The target is the sulfur carrier subunit of molybdopterin synthase from Alphaproteobacteria.

Target sequence: MKILYFAQLKESIGKDEDIIDFSSEISVNQLIQELILKGEKYRKSFKEIKNMRCAVNCEYITNYDKLLKNKDEIAFFPPVTGG

The site is a patch of strands bearing L4, F6, A75 and F77, along with the charged K2, R53 and E73. Loops carrying A7, C58, Y60 and V80 border it.

The starting minibinder, 63 residues long, is the first incumbent, or best design so far: MSEEEKEAEKIYKEMLDSLPEEYKKEFKEIVEYLKKRGKMSAKSWLKQAKKFYDLFVEALKNQ

The two are predicted to dock like this:
Amino acid sequence: MKILYFAQLKESIGKDEDIIDFSSEISVNQLIQELILKGEKYRKSFKEIKNMRCAVNCEYITNYDKLLKNKDEIAFFPPVTGG
Amino acid sequence: MSEEEKEAEKIYKEMLDSLPEEYKKEFKEIVEYLKKRGKMSAKSWLKQAKKFYDLFVEALKNQ
């Protein structure tokens, strides 16, 4: 599974992407929880960013219960912060 | 460039110009992602871009 980070999320995590495979299908919500567990930079980034936007295979999605496969590409776009 | 691509670029530019400067960089980055990674038709990437645009507009409304 390829995970792409954009904008301030890329800067706060310190990388453009991760490649992580799971033994079973997981939801977008479960993926976020797994990323939070990777380290402090991830935890801070995902908990502090409100209204995170997500695309799966270049399709904007709003249902974070959507199940993902290891072949999928997930992109996270943090909202523009006021400061 | 096809007529479909020209129309999509026009609509994209109109959306971009309607956003405050602090949002323009973010929206450009999203559209570049959609164009490059998806190899989408002009109609398809514009459709996805509009969904993101609507989120920016909603965020401005709630400030």

All structures and all gains or losses in binding here are computed, and none is confirmed by experiment.

## Design 1

Q: In binder helix 2, Y33 lies against target L4, F6, C58, A75 and F77, hydrogen bonding to E73 and the C58 backbone. Its neighbour L34 also touches target C58. What does Y33->M + L34->V do?

A: The pair is predicted to be damaging, and no reliable binding arrangement emerges. Losing the ring and its hydroxyl is a plausible cause, though the mutations are not separated.

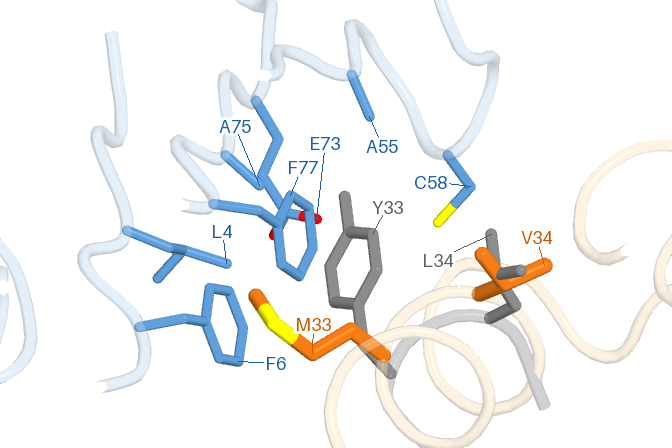
Y33->M + L34->V overlaid on the earlier pose, with old side chains gray, new ones orange and target residues, including F6, C58 and F77, blue. Each close-up shows one of several predicted models, with close polar atoms joined by dashes; the discussion ignores those that don't recur across predictions.

## Design 2

Q: How does Y33->L fare alone, replacing the ring that rests on the target's strands?

A: It is predicted to be deleterious. The binder cannot be placed with confidence, which suggests that hydrophobicity alone is insufficient here.

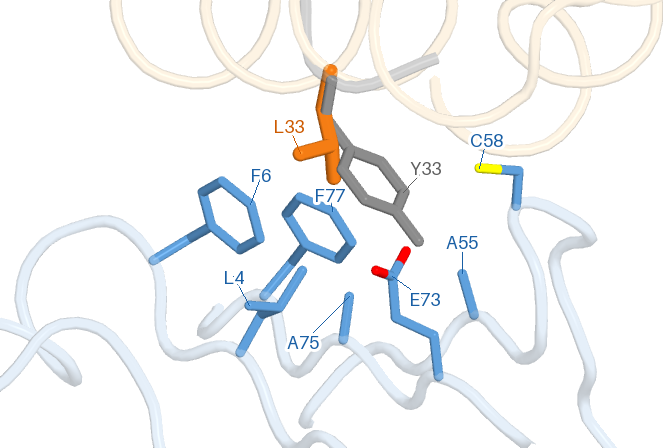
Y33->L overlaid on the earlier pose, near target L4, F6 and F77.

## Design 3

Q: Binder Y23, in helix 2, touches target V80. What follows from Y23->E?

A: The prediction is neutral, so the incumbent stays. The glutamate finds no lasting partner, and the ring's contact seems dispensable in this background.

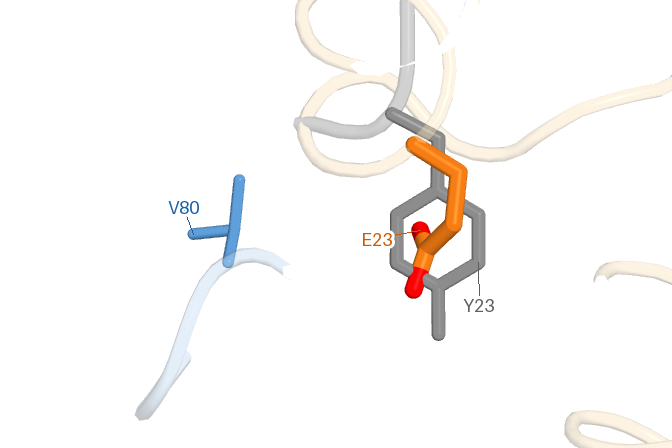
Y23->E beside target V80.

## Design 4

Q: What happens when Y33->I puts a beta-branched side chain where tyrosine meets target F6 and F77?

A: The mutation is predicted to be damaging and leaves the binding arrangement uncertain. Isoleucine probably cannot reproduce the ring's flat packing surface, and it has no hydroxyl.

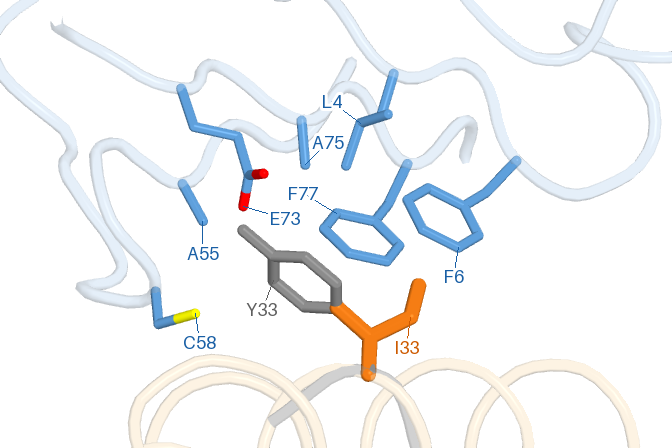
Y33->I overlaid on the earlier pose, near target F6, A75 and F77.

## Design 5

Q: Binder L55, in helix 3, rests against target R53 and Y60. How does L55->I compare?

A: It is predicted to be tolerated, without displacing the incumbent. Isoleucine keeps both partners, which may explain the tie, although binder F52 loses touch with target R53.

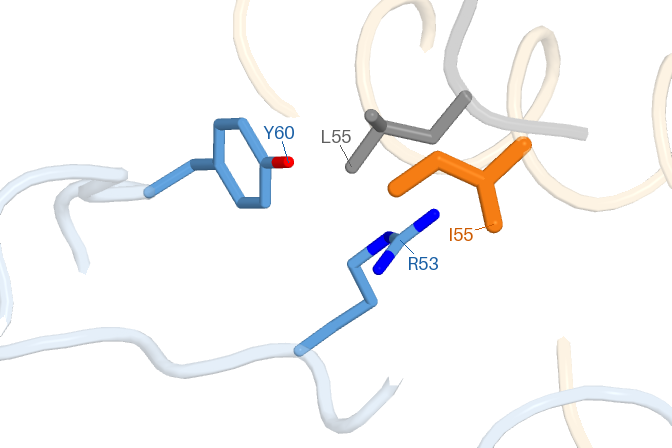
L55->I beside target R53 and Y60.

## Design 6

Q: Binder Y33 covers nonpolar side chains and bonds to target E73. What is the effect of Y33->E?

A: A deleterious change is predicted, with no dependable placement of the binder. A carboxylate is likely costly on an oily surface beside another acid.

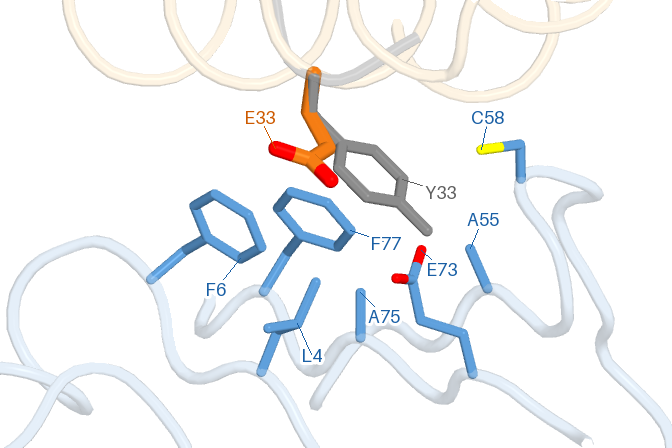
Y33->E overlaid on the earlier pose, near target F6, E73 and F77.

## Design 7

Q: In binder helix 3, L55 contacts target R53 and Y60, while A59 has no consistent partner. What comes of L55->A + A59->E?

A: The pair is predicted to be strongly advantageous and becomes the incumbent. Binder E59 forms a salt bridge with target R53. Binder A55 gives up target Y60 but still touches R53 and hydrogen bonds to it through the backbone. Charge pairing probably helps, though this design cannot divide the credit.

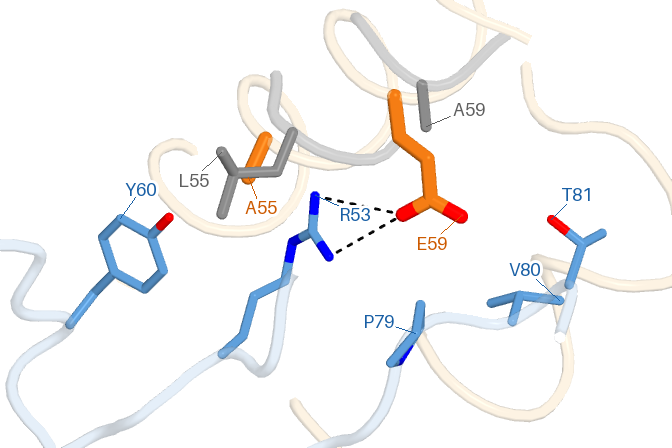
L55->A + A59->E with target R53, Y60 and V80.

## Design 8

Q: Binder E26, in helix 2, now lies against target A7 and V80. What does E26->M do?

A: It is predicted to be highly beneficial and is carried forward. Methionine keeps those partners and also reaches target F77 and P78. A flexible, nonpolar chain likely suits these surroundings better than a charge. Elsewhere, binder E29 gains contact with target A7, and binder A55 loses its backbone bond.

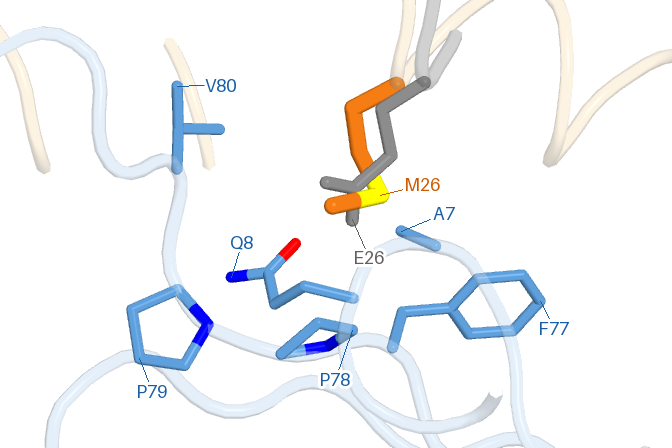
E26->M with target A7, F77, P78 and V80.

## Design 9

Q: In binder helix 3, Q48 touches target E59 and bonds to the target Y60 backbone. The binder's own E59 touches target N51 and pairs with R53. How does Q48->N + E59->A fare?

A: The combination is predicted to be severely damaging. The shorter asparagine meets target C58 without the backbone bond, and alanine only grazes R53. The binder shifts, gaining some contacts but drawing its M26 away from target P78 and V80. Either lost polar link could contribute.

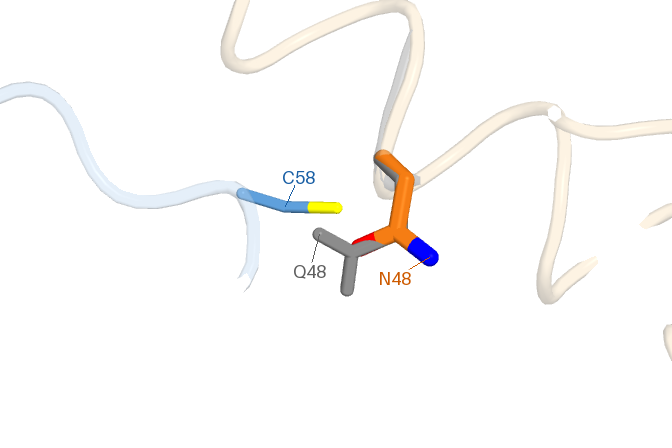
Q48->N near target C58, with the old binder overlaid on the new pose.

## Design 10

Q: Binder Y33 covers the strand patch, while F52, in helix 3, contacts target R53, Y60 and F77. What follows from Y33->E + F52->T?

A: This is predicted to be strongly deleterious, and no trustworthy complex emerges. Removing both rings probably strips out the central packing, though the share due to F52->T is unknown.

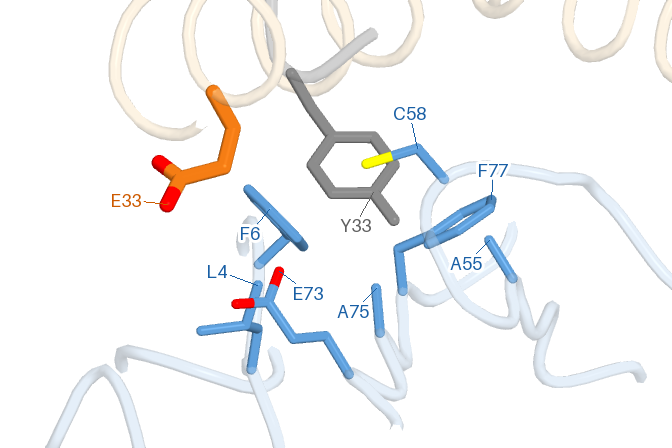
Y33->E with target L4, F6, E73 and F77.

## Design 11

Q: Binder Y23 still touches target V80. What about Y23->L?

A: The prediction is that it is very damaging. Leucine keeps that contact, but binder M26 loses target F77 and V80, and binder E22 loses V80, despite gains elsewhere. Since glutamate is tolerated here before M26 arrives, the cost may depend on the neighbouring packing. Leucine's own contact does not explain it.

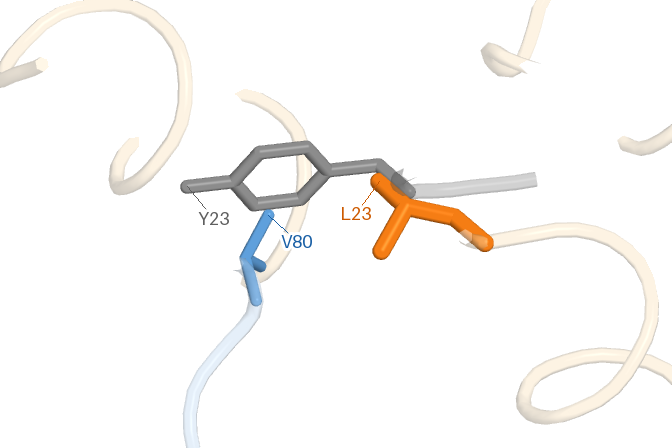
Y23->L beside target V80.

## Design 12

Q: Binder E22, in helix 2, contacts target V80, and F56, in helix 3, only brushes target R53 and V80. What does E22->S + F56->Y do?

A: Predicted to be beneficial, the pair becomes the incumbent. Tyrosine settles against target R53 and V80, while serine just skims V80 and T81. Binder Y33 regains a bond to target E73 but loses the one to C58, and some packing on target L4 and A55 goes. The fuller contact of binder Y56 may explain the gain, but neither mutation is tested alone.

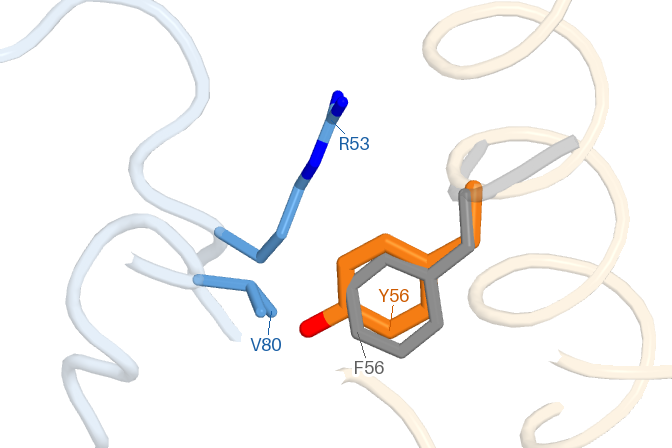
F56->Y with target R53 and V80.

## Design 13

Q: M40, in a binder loop, touches target C58. How does M40->L compare?

A: The swap is predicted to be neutral and is not kept. Leucine hardly reaches the cysteine, suggesting that this contact matters little.

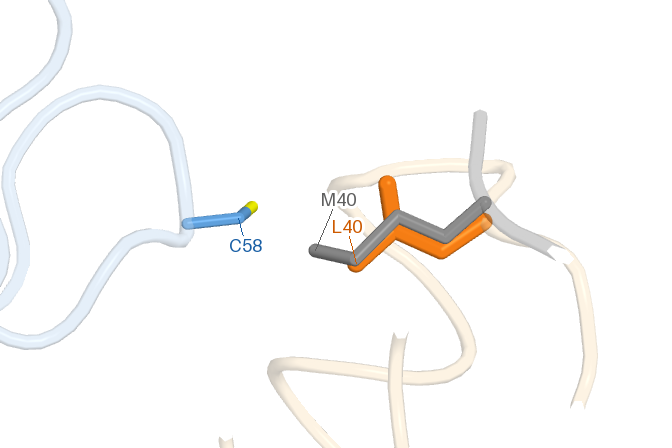
M40->L beside target C58.

## Design 14

Q: Binder S22 skims target V80 and T81, while binder E59 engages target N51 and R53. What happens with S22->E + E59->A?

A: Together they are predicted to be highly deleterious. The restored glutamate has no stable partner, and alanine scarcely meets N51 or R53. The missing salt bridge is the likeliest cause, although position 22 may contribute.

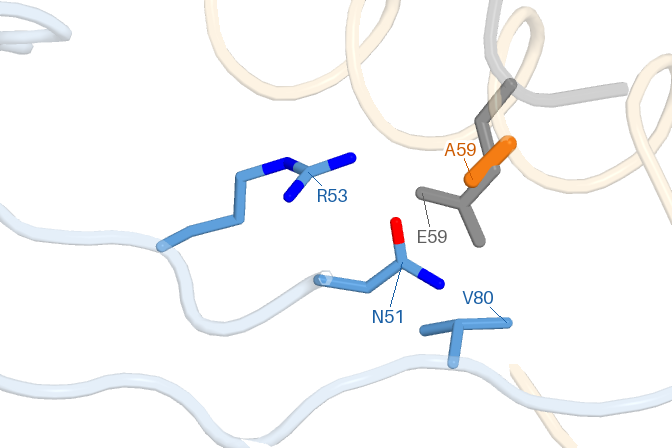
E59->A with target N51, R53 and V80.

## Design 15

Q: In binder helix 2, I30 contacts target F77, and R37 pairs with target E73 while lying near the like-charged K2. What comes of I30->L + R37->V?

A: A strongly damaging effect is predicted. Leucine retains F77, but valine only grazes target C58 and E73, and binder E29, M40 and Y56 each lose packing. Losing the salt bridge may outweigh any relief from repulsion, though leucine could share the blame.

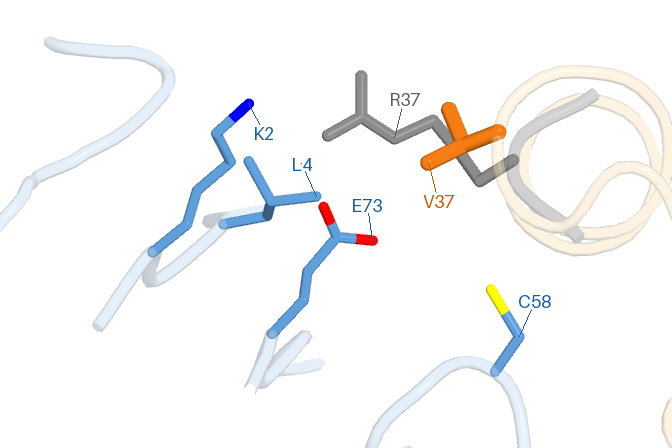
R37->V with target K2, L4, C58 and E73.

## Design 16

Q: Binder E59 touches target N51 and bridges to R53. What does E59->T do alone?

A: It is predicted to be severely deleterious. Threonine hydrogen bonds to R53 but no longer rests on N51, and binder M40 loses target C58. An uncharged hydrogen bond seems a poor substitute for glutamate's reach and charge.

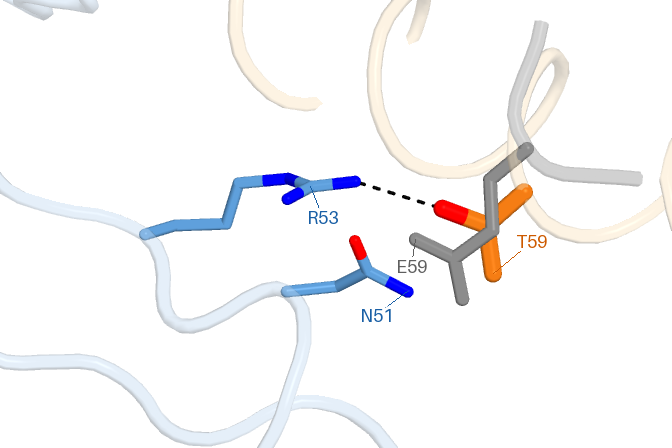
E59->T with target N51 and R53.

## What the predictions favor

Design 12 is the best overall, with predicted binding far better than the start. It carries E22->S + E26->M + L55->A + F56->Y + A59->E.

Final sequence: MSEEEKEAEKIYKEMLDSLPESYKKMFKEIVEYLKKRGKMSAKSWLKQAKKFYDAYVEELKNQ

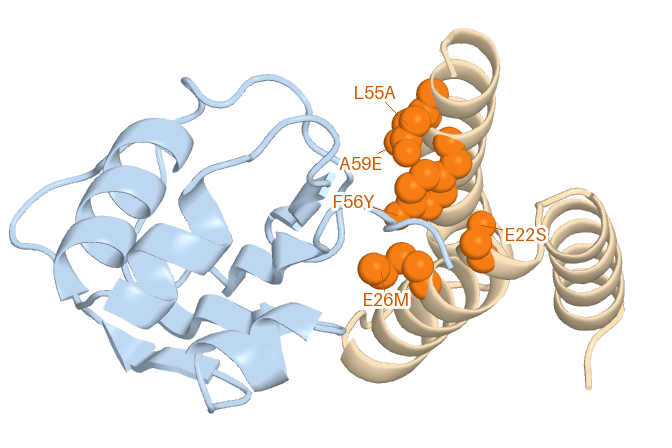
The final complex, with the target pale blue, the binder pale orange and side chains that differ from the start as orange spheres.

The predictions favor a nonpolar centre flanked by matched charges. At the centre, they prefer tyrosine at binder position 33, covering the target's strands and bonding to E73, and methionine at 26, reaching target A7, F77, P78 and V80. At the edge, they favor glutamate at 59 opposite target R53.

Binder I30, R37, Q48, F52 and Y56 add packing, another salt bridge and a hydrogen bond to the target backbone, although their support comes only from paired mutations. Position 40 appears more forgiving.

The predictions argue against aliphatic or acidic replacements for binder Y33, glutamate at 26, short uncharged residues at 59, and leucine at 23 once M26 is in place.